# Nanobody design against a Rhizobium antibiotic biosynthesis monooxygenase

The target was an antibiotic biosynthesis monooxygenase from Rhizobium.

Target sequence: MSRPYKFIIAIELHPGTRSEILARAPEVQAATRAEPGCLSYNFFTCTDDPDRLVVVETWKDEAAHASHMEQDHTKRFIAFHEQFHRSLTFETINTGT

Starting nanobody (VHH), numbered sequentially along the chain: QVQLQESGGGLVQAGGSLRLSCAASGSSFPLWLMGWYRQAPGKEREFVATITYGGRTNYADSVKGRFTISRDNAKNTVYLQMNSLKPEDTAVYYCAVSYRQVIGTESDYDYWGQGTQVTVSS

Predicted starting complex, target first:
Amino acid sequence: MSRPYKFIIAIELHPGTRSEILARAPEVQAATRAEPGCLSYNFFTCTDDPDRLVVVETWKDEAAHASHMEQDHTKRFIAFHEQFHRSLTFETINTGT
Amino acid sequence: QVQLQESGGGLVQAGGSLRLSCAASGSSFPLWLMGWYRQAPGKEREFVATITYGGRTNYADSVKGRFTISRDNAKNTVYLQMNSLKPEDTAVYYCAVSYRQVIGTESDYDYWGQGTQVTVSS
């Protein structure tokens, strides 16, 4: 049995660009949550730093997340929001595998 | 964990073209940043080109307009199309990949290939 695949994407944004991302977040969340194997998908903002954004994702397994990365809506959103990132890190939860 | 296999190097006449490939295997995470570096004998390794998962590219001034970086995310493979090659392009070319999107130093890349030799004769 595979374990749920859970991770955090931590993003630092260029100043003044958070609204561009947040305007599209509802659509991206709805499309992603409808994918087979998506257990949760949420954007979070930092309470006192408007340039910090976090996405927390939980997937049935790694294969479900790999399928998500191939979806057209995912590709379009990535192509759009990359221009606003100063940095991006990707961290799995319960690492060791 | 991630293993990189470069190919496509070789000997070519000045003005010619080569296409380098670097296939990544063993990754269980998106490889956000992929790039090419090169090192000529007696010189420090230098930046050539990078591409993000979403397709944003950056090039060294010395290769801009002549080299094109691309990637196939389904195959976890990055390419470098090198046109109008010059003798000064002679070097070992290394691919590098990272889970992060921070382009600053070589230490920002998590994995490096073994390199492929490109030799441009005059």
């Amino acid at each position: 049995m595979s374990r749920p695949y859970k991770f955090i994407i931590a993003i630092e944004l260029h100043p003044g660009t958070r609204s561009e991302i947040l305007a599209r977040a509802p659509e991206v969340q709805a499309a992603t949550r409808a994918e087979p194997g998506c257990l949760s998908y949420n954007f979070f903002t930092c309470t006192d730093d408007p340039d910090r954004l976090v996405v927390v994702e939980t997937w049935k397994d790694e294969a479900a997340h790999a399928s998500h990365m191939e979806q057209d809506h995912t590709k379009r959103f990535i192509a759009f929001h990359e221009q606003f990132h100063r940095s991006l890190t990707f961290e799995t939860i319960n690492t060791g595998t | 964990q991630v293993q990189l296999q470069e190919s496509g190097g070789g000997l070519v006449q000045a003005g010619g073209s080569l296409r380098l490939s670097c296939a990544a295997s063993g990754s269980s995470f998106p490889l956000w940043l992929m790039g090419w570096y090169r090192q000529a004998p007696g010189k420090e390794r230098e930046f050539v080109a990078t591409i993000t998962y979403g397709g944003r590219t950056n090039y060294a001034d010395s290769v801009k307009g002549r080299f094109t970086i691309s990637r196939d995310n389904a195959k976890n493979t990055v390419y470098l199309q090198m046109n109008s090659l010059k003798p000064e392009d002679t070097a070992v070319y290394y691919c590098a990949v990272s889970y992060r999107q921070v382009i600053g130093t070589e230490s920002d890349y998590d994995y490096w290939g073994q390199g492929t030799q490109v030799t441009v004769s005059s």

All structures and changes in binding described here came from computation, not from experiment.

## Trial 1: G54→A

The first replacement added a methyl group to G54 in the binder's CDR2. The starting design had no reliably modelled pose, so the glycine had no contacts to assign.

Computed binding rose sharply, and this design became the incumbent. A54 lay against target E82 and hydrogen-bonded to it through its own backbone. Alanine is less flexible than glycine and may have steadied the loop beside this helical glutamate.

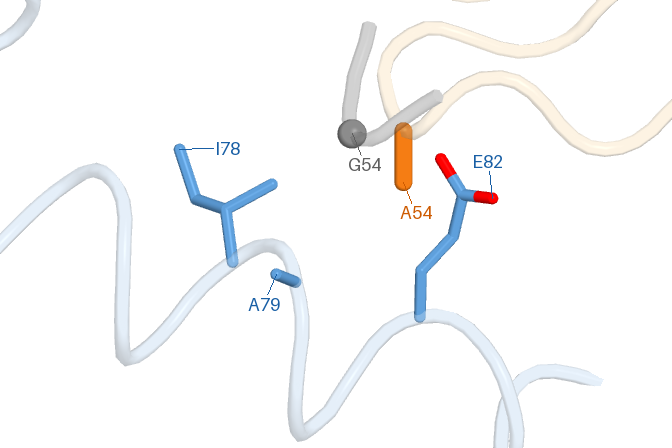
G54→A with target I78, A79 and E82, showing the old side chain in gray, the new one in orange and target residues in blue. Only one of the repeated predictions is pictured each time, with dashes for its possible hydrogen bonds; the discussion ignores those that don't recur across predictions.

## Trial 2: V102→F

V102 in CDR3, which only grazed target R86 and S87, was replaced with phenylalanine.

By the model, the variant was much less likely to bind than the incumbent. It had no dependable pose from which to read contacts. The loop, as it then stood, may have had trouble accommodating the larger ring.

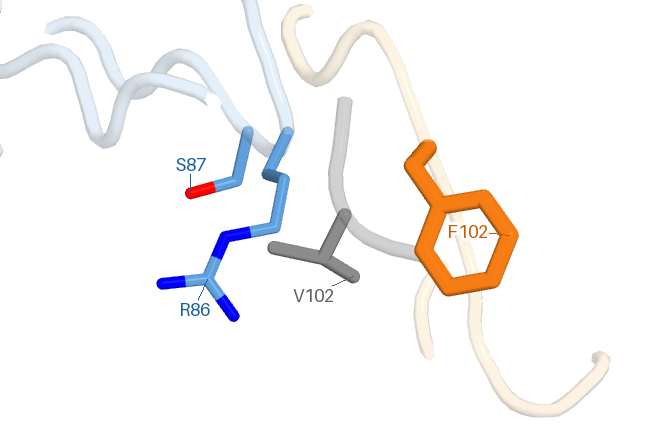
V102→F beside target R86 and S87.

## Trial 3: S28→G

This replacement removed the side chain of S28 in CDR1, a residue whose backbone hydrogen-bonded to target Y5.

Computed binding fell steeply, and the nanobody could no longer be placed with confidence. Glycine can make the same backbone bond, so added flexibility in CDR1 was a more plausible cause than a missing bonding group.

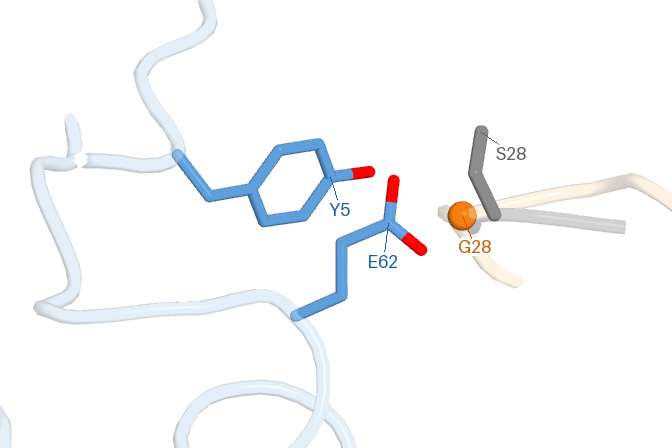
S28→G with target Y5 and E62.

## Trial 4: Y53→I/R100→S

Y53 in CDR2 rested on target M69 and I78, with its backbone hydrogen-bonded to target E82. R100 in CDR3 lay against target T89. Both were replaced with smaller residues.

The pair lowered computed binding. I53 only brushed the tyrosine's three partners, while S100 hydrogen-bonded to the backbone of target L88. Binder A54 shifted its packing from target E82 to A79, binder I103 met target H85, and binder R56 left target Q83. Isoleucine probably covered the hydrophobic helical surface less well than an aromatic ring, though either replacement could have caused the decline.

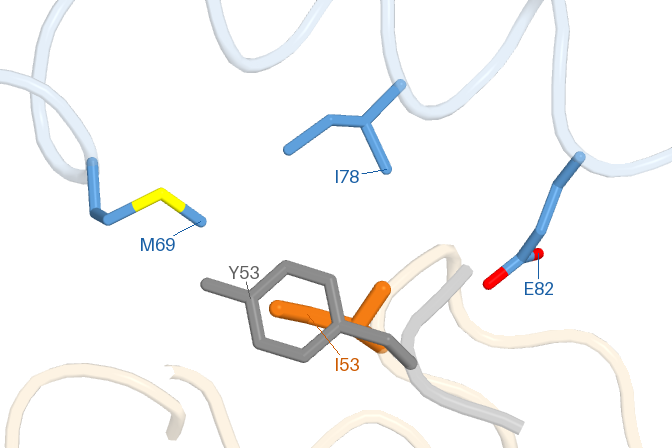
Y53→I with target M69, I78 and E82.

## Trial 5: F29→P

Proline replaced F29 in CDR1, whose ring nestled among target F7, I9, H65 and F90.

The model rated this design less likely to bind. P29 reached only target F90, which binder P30 now touched as well. Three other contacts disappeared: the hydrogen bonds from binder S28 to target Y5 and from binder W32 to target E82, and the packing of binder Y99 against target F90. Proline was probably too small for this largely hydrophobic patch and may also have bent the loop.

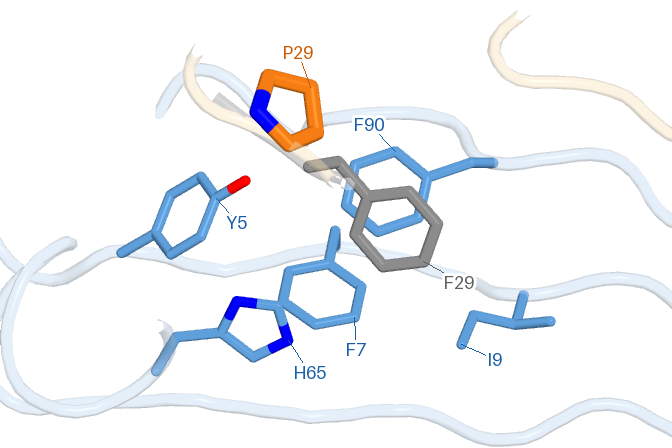
F29→P among target Y5, F7, I9, H65 and F90.

## Trial 6: S28→R/F29→I

Two CDR1 neighbors changed together: S28, with its backbone bond to target Y5, and F29, which contacted target F7, I9, H65 and F90.

Computed binding dropped far below the incumbent's, and no trustworthy pose emerged. Branched isoleucine may have been a poor substitute for a flat ring, or arginine too bulky beside it. The trial could not separate these effects.

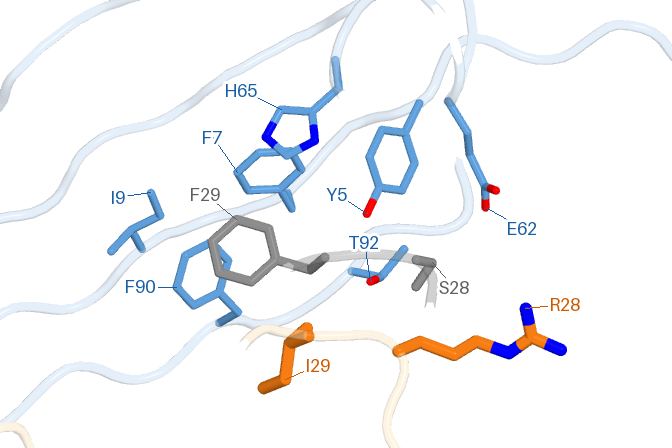
S28→R/F29→I with target Y5, F7, I9, E62, H65, F90 and T92.

## Trial 7: Q101→L/I103→P

In CDR3, leucine replaced Q101, which shared a backbone-to-backbone hydrogen bond with target L88. Proline replaced I103, which lightly touched target R86.

Computed binding went up, and both replacements joined A54 in the new incumbent. L101 kept the backbone bond, P103 skimmed target R86 and S87, and binder R56 stopped packing against target E82. These contacts did not explain the gain. One possibility was that proline held CDR3 in a shape suited to pairing with the target strand.

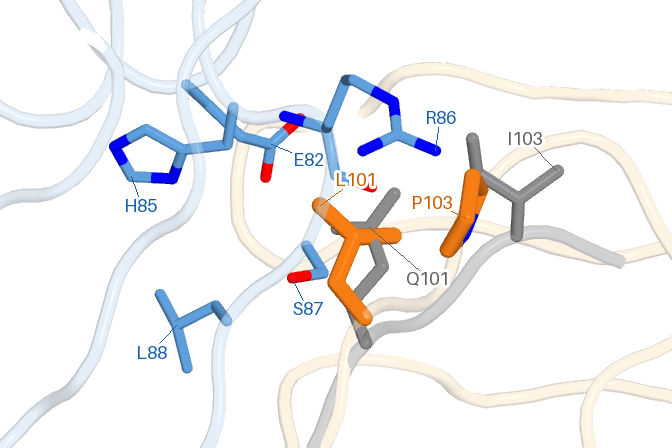
Q101→L/I103→P alongside target E82, H85, R86, S87 and L88.

## Trial 8: F29→P

Proline was tried at binder position 29 on the updated incumbent, where phenylalanine still sat against target F7, I9, H65 and F90.

This time the fall in computed binding was large. Of those partners, P29 kept only F90. Binder S28 again lost its bond to target Y5, and binder Y99 its contact with target F90. The revised CDR3 apparently could not compensate for the missing ring.

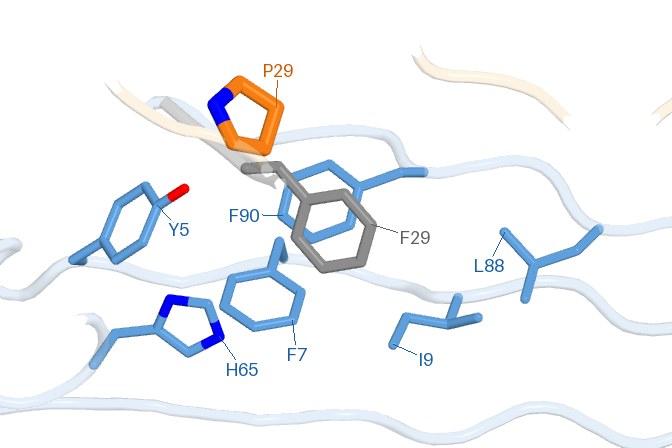
F29→P with target Y5, F7, I9, H65, L88 and F90.

## Trial 9: S28→N/T52→R

Asparagine replaced binder S28, the backbone partner of target Y5. Arginine replaced T52 in CDR2, which both touched and hydrogen-bonded to target E82.

The result was less likely to bind, by the model. N28 preserved the bond to target Y5. R52 lay against target E82 and bonded to its backbone, and the backbone of binder Y53 gained a bond to the same glutamate. However, that glutamate lost its hydrogen bond with binder W32 and its salt bridge with binder R56. Despite its complementary charge, the long arginine may have disrupted an existing polar network, although a cost from N28 could not be excluded.

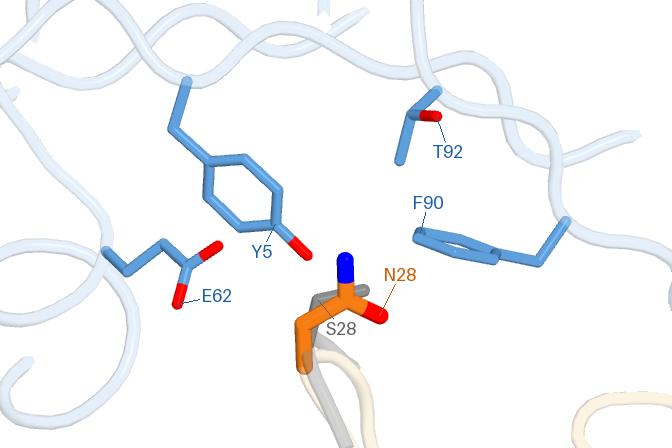
S28→N with target Y5, E62, F90 and T92.

## Trial 10: Y99→H

Y99 in CDR3, which leaned on target F90, became histidine.

Computed binding declined. H99 contacted target T89 instead and made a backbone-to-backbone bond with target L88, while binder Y53 gained a backbone bond to target E82. The new bonds seemingly did not repay the loss of aromatic packing against target F90.

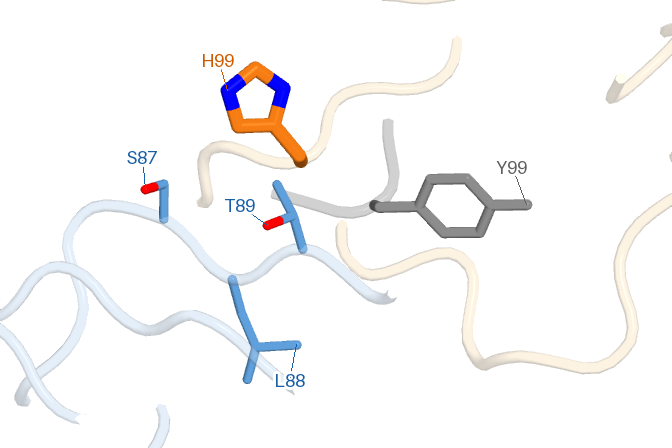
Y99→H with target S87, L88 and T89, the old binder superimposed on the new pose.

## Trial 11: L33→M/V102→F

Methionine replaced L33 in CDR1, which had no persistent contact with the target. Phenylalanine replaced V102 in CDR3, which just reached target S87.

The model found this design more likely to bind, and it became the incumbent. M33 made no lasting target contact either, and F102 only grazed target R86, but binder L101 now packed against target H85 and L88. The benefit may therefore have been indirect, through better seating of CDR3. V102→F had been very costly in trial 2, so its effect seemed to depend on its surroundings, which now included binder M33, L101 and P103.

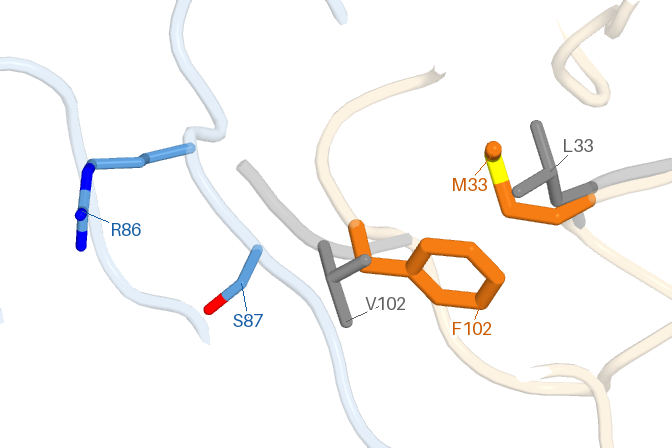
L33→M/V102→F with target R86 and S87.

## Trial 12: S28→G/F29→P

Glycine and proline were introduced together in CDR1, where S28 bonded to target Y5 and F29 lay among target F7, I9, H65 and F90.

Computed binding went down by a wide margin. G28 made only glancing contact with target Y5 and E62, and P29 retained just target F90. Binder P30 gained contact with that phenylalanine while binder Y99 lost it. The pair probably undermined both the packing and the backbone shape of CDR1.

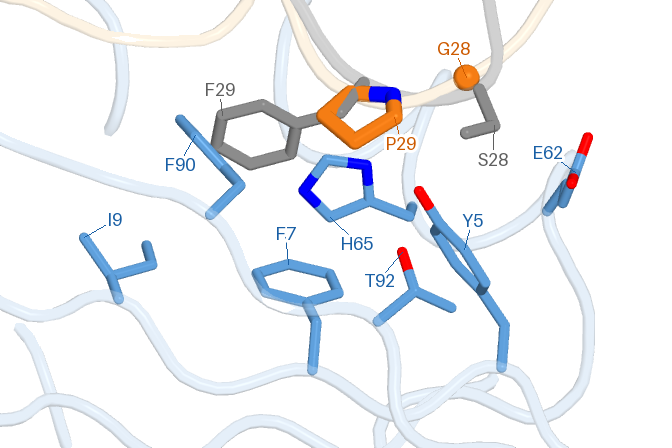
S28→G/F29→P with target Y5, F7, I9, E62, H65, F90 and T92.

## Trial 13: S28→G/T105→G

Two binder residues became glycine: S28, whose backbone bonded to target Y5, and T105 in CDR3, which had no regular partner on the target.

By the model, binding became far less likely. G28 kept the backbone bond, G105 still had no partner, and binder L101 gained contact with target E82. The contacts left the loss unexplained, though more flexible loops could have been costlier to order on binding.

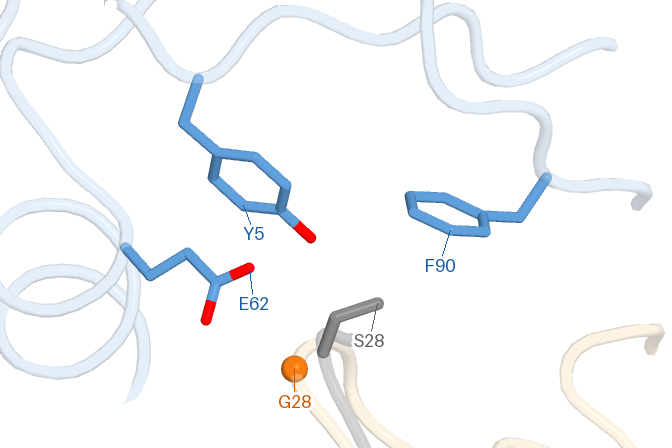
S28→G near target Y5, E62 and F90.

## Trial 14: Y99→H/T105→G

Both replacements fell in CDR3, where Y99 rested against target F90 and T105 made no stable target contact.

The combination reduced computed binding. H99 merely brushed target L88, and G105 stayed unengaged. As in trial 10, histidine gave up the packing against target F90, a plausible cause, though the glycine's share was unknown.

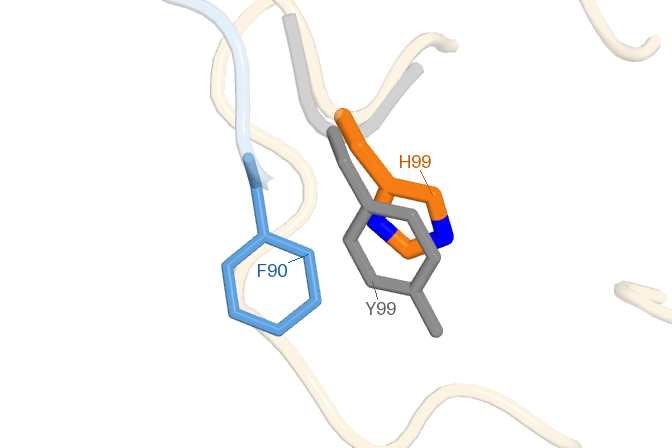
Y99→H beside target F90.

## Trial 15: S28→G

Binder S28, still bonded through its backbone to target Y5, was changed to glycine with the rest of the incumbent left intact.

Computed binding fell heavily, even though G28 retained the bond. This replacement alone was thus enough to produce a large loss like those of trials 12 and 13. Serine may have mattered by restricting the shape of CDR1, an effect that target contacts would not reveal.

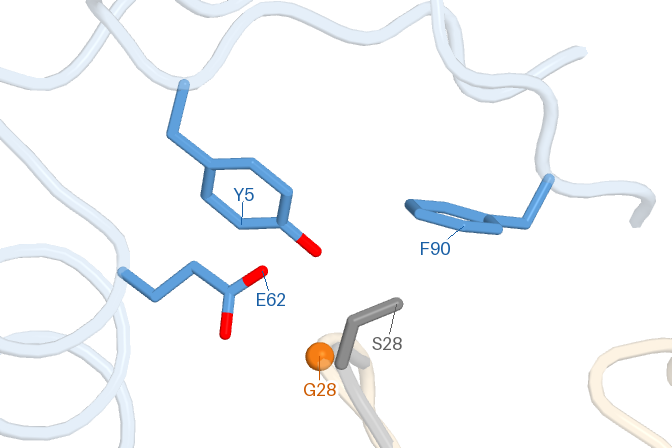
S28→G with target Y5, E62 and F90.

## Trial 16: F29→P/S107→G

Proline replaced binder F29, removing the ring that met target F7, I9, H65 and F90. Glycine replaced S107 in CDR3, which had no consistent target contact.

The model judged the variant less likely to bind than the incumbent. P29 touched only target F90, and G107 found no partner. Binder P30 and W32 gained contact with target F90 as binder Y99 lost it, and binder S28 lay against target Y5 without its hydrogen bond. The rearranged packing probably could not replace the reach of phenylalanine.

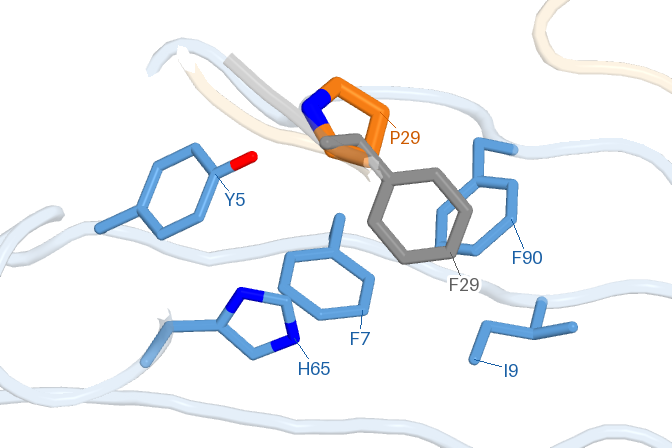
F29→P with target Y5, F7, I9, H65 and F90.

## The final design and what the predictions favored

The best design was the incumbent from trial 11, carrying L33→M/G54→A/Q101→L/V102→F/I103→P. Its interface was confidently modelled, and its computed binding was far above that of the start.

Final sequence: QVQLQESGGGLVQAGGSLRLSCAASGSSFPLWMMGWYRQAPGKEREFVATITYAGRTNYADSVKGRFTISRDNAKNTVYLQMNSLKPEDTAVYYCAVSYRLFPGTESDYDYWGQGTQVTVSS

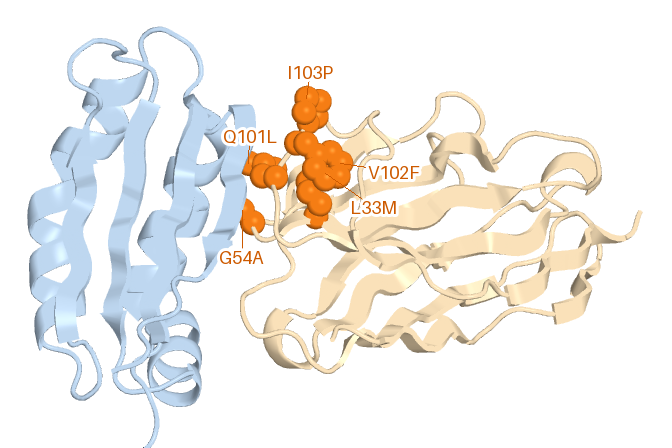
The whole final complex, with the target in pale blue, the binder in pale orange and side chains that differ from the start as orange spheres.

The predictions favored aromatic side chains over the target's hydrophobic surfaces. Binder F29 covered target F7, I9, H65 and F90, with binder Y99 also meeting that last residue. Binder Y53 covered target M69 and I78, supported by binder P30 on target M69 and binder W32 on target I78 and L88.

Target E82 was the polar center of the site. It took hydrogen bonds from binder W32, T52 and the backbone of A54, plus a salt bridge from binder R56. Alanine in place of glycine at position 54 was the one gain traced to a single replacement.

Along the target strand, the favored CDR3 set R100 against target T89 and paired the backbone of L101 with target L88, while that binder leucine packed against target H85, S87 and L88. Binder L101 with P103, and M33 with F102, raised computed binding as pairs, so none earned individual credit.

The predictions argued against glycine at binder position 28, proline at 29, and F102 without the accompanying replacements. They also disfavored histidine at 99 and, on the evidence of paired replacements only, isoleucine at 29 or 53 and arginine at 28 or 52. Overall, they favored keeping the aromatic contacts, preserving the network around target E82 and avoiding extra flexibility in the contacting loops.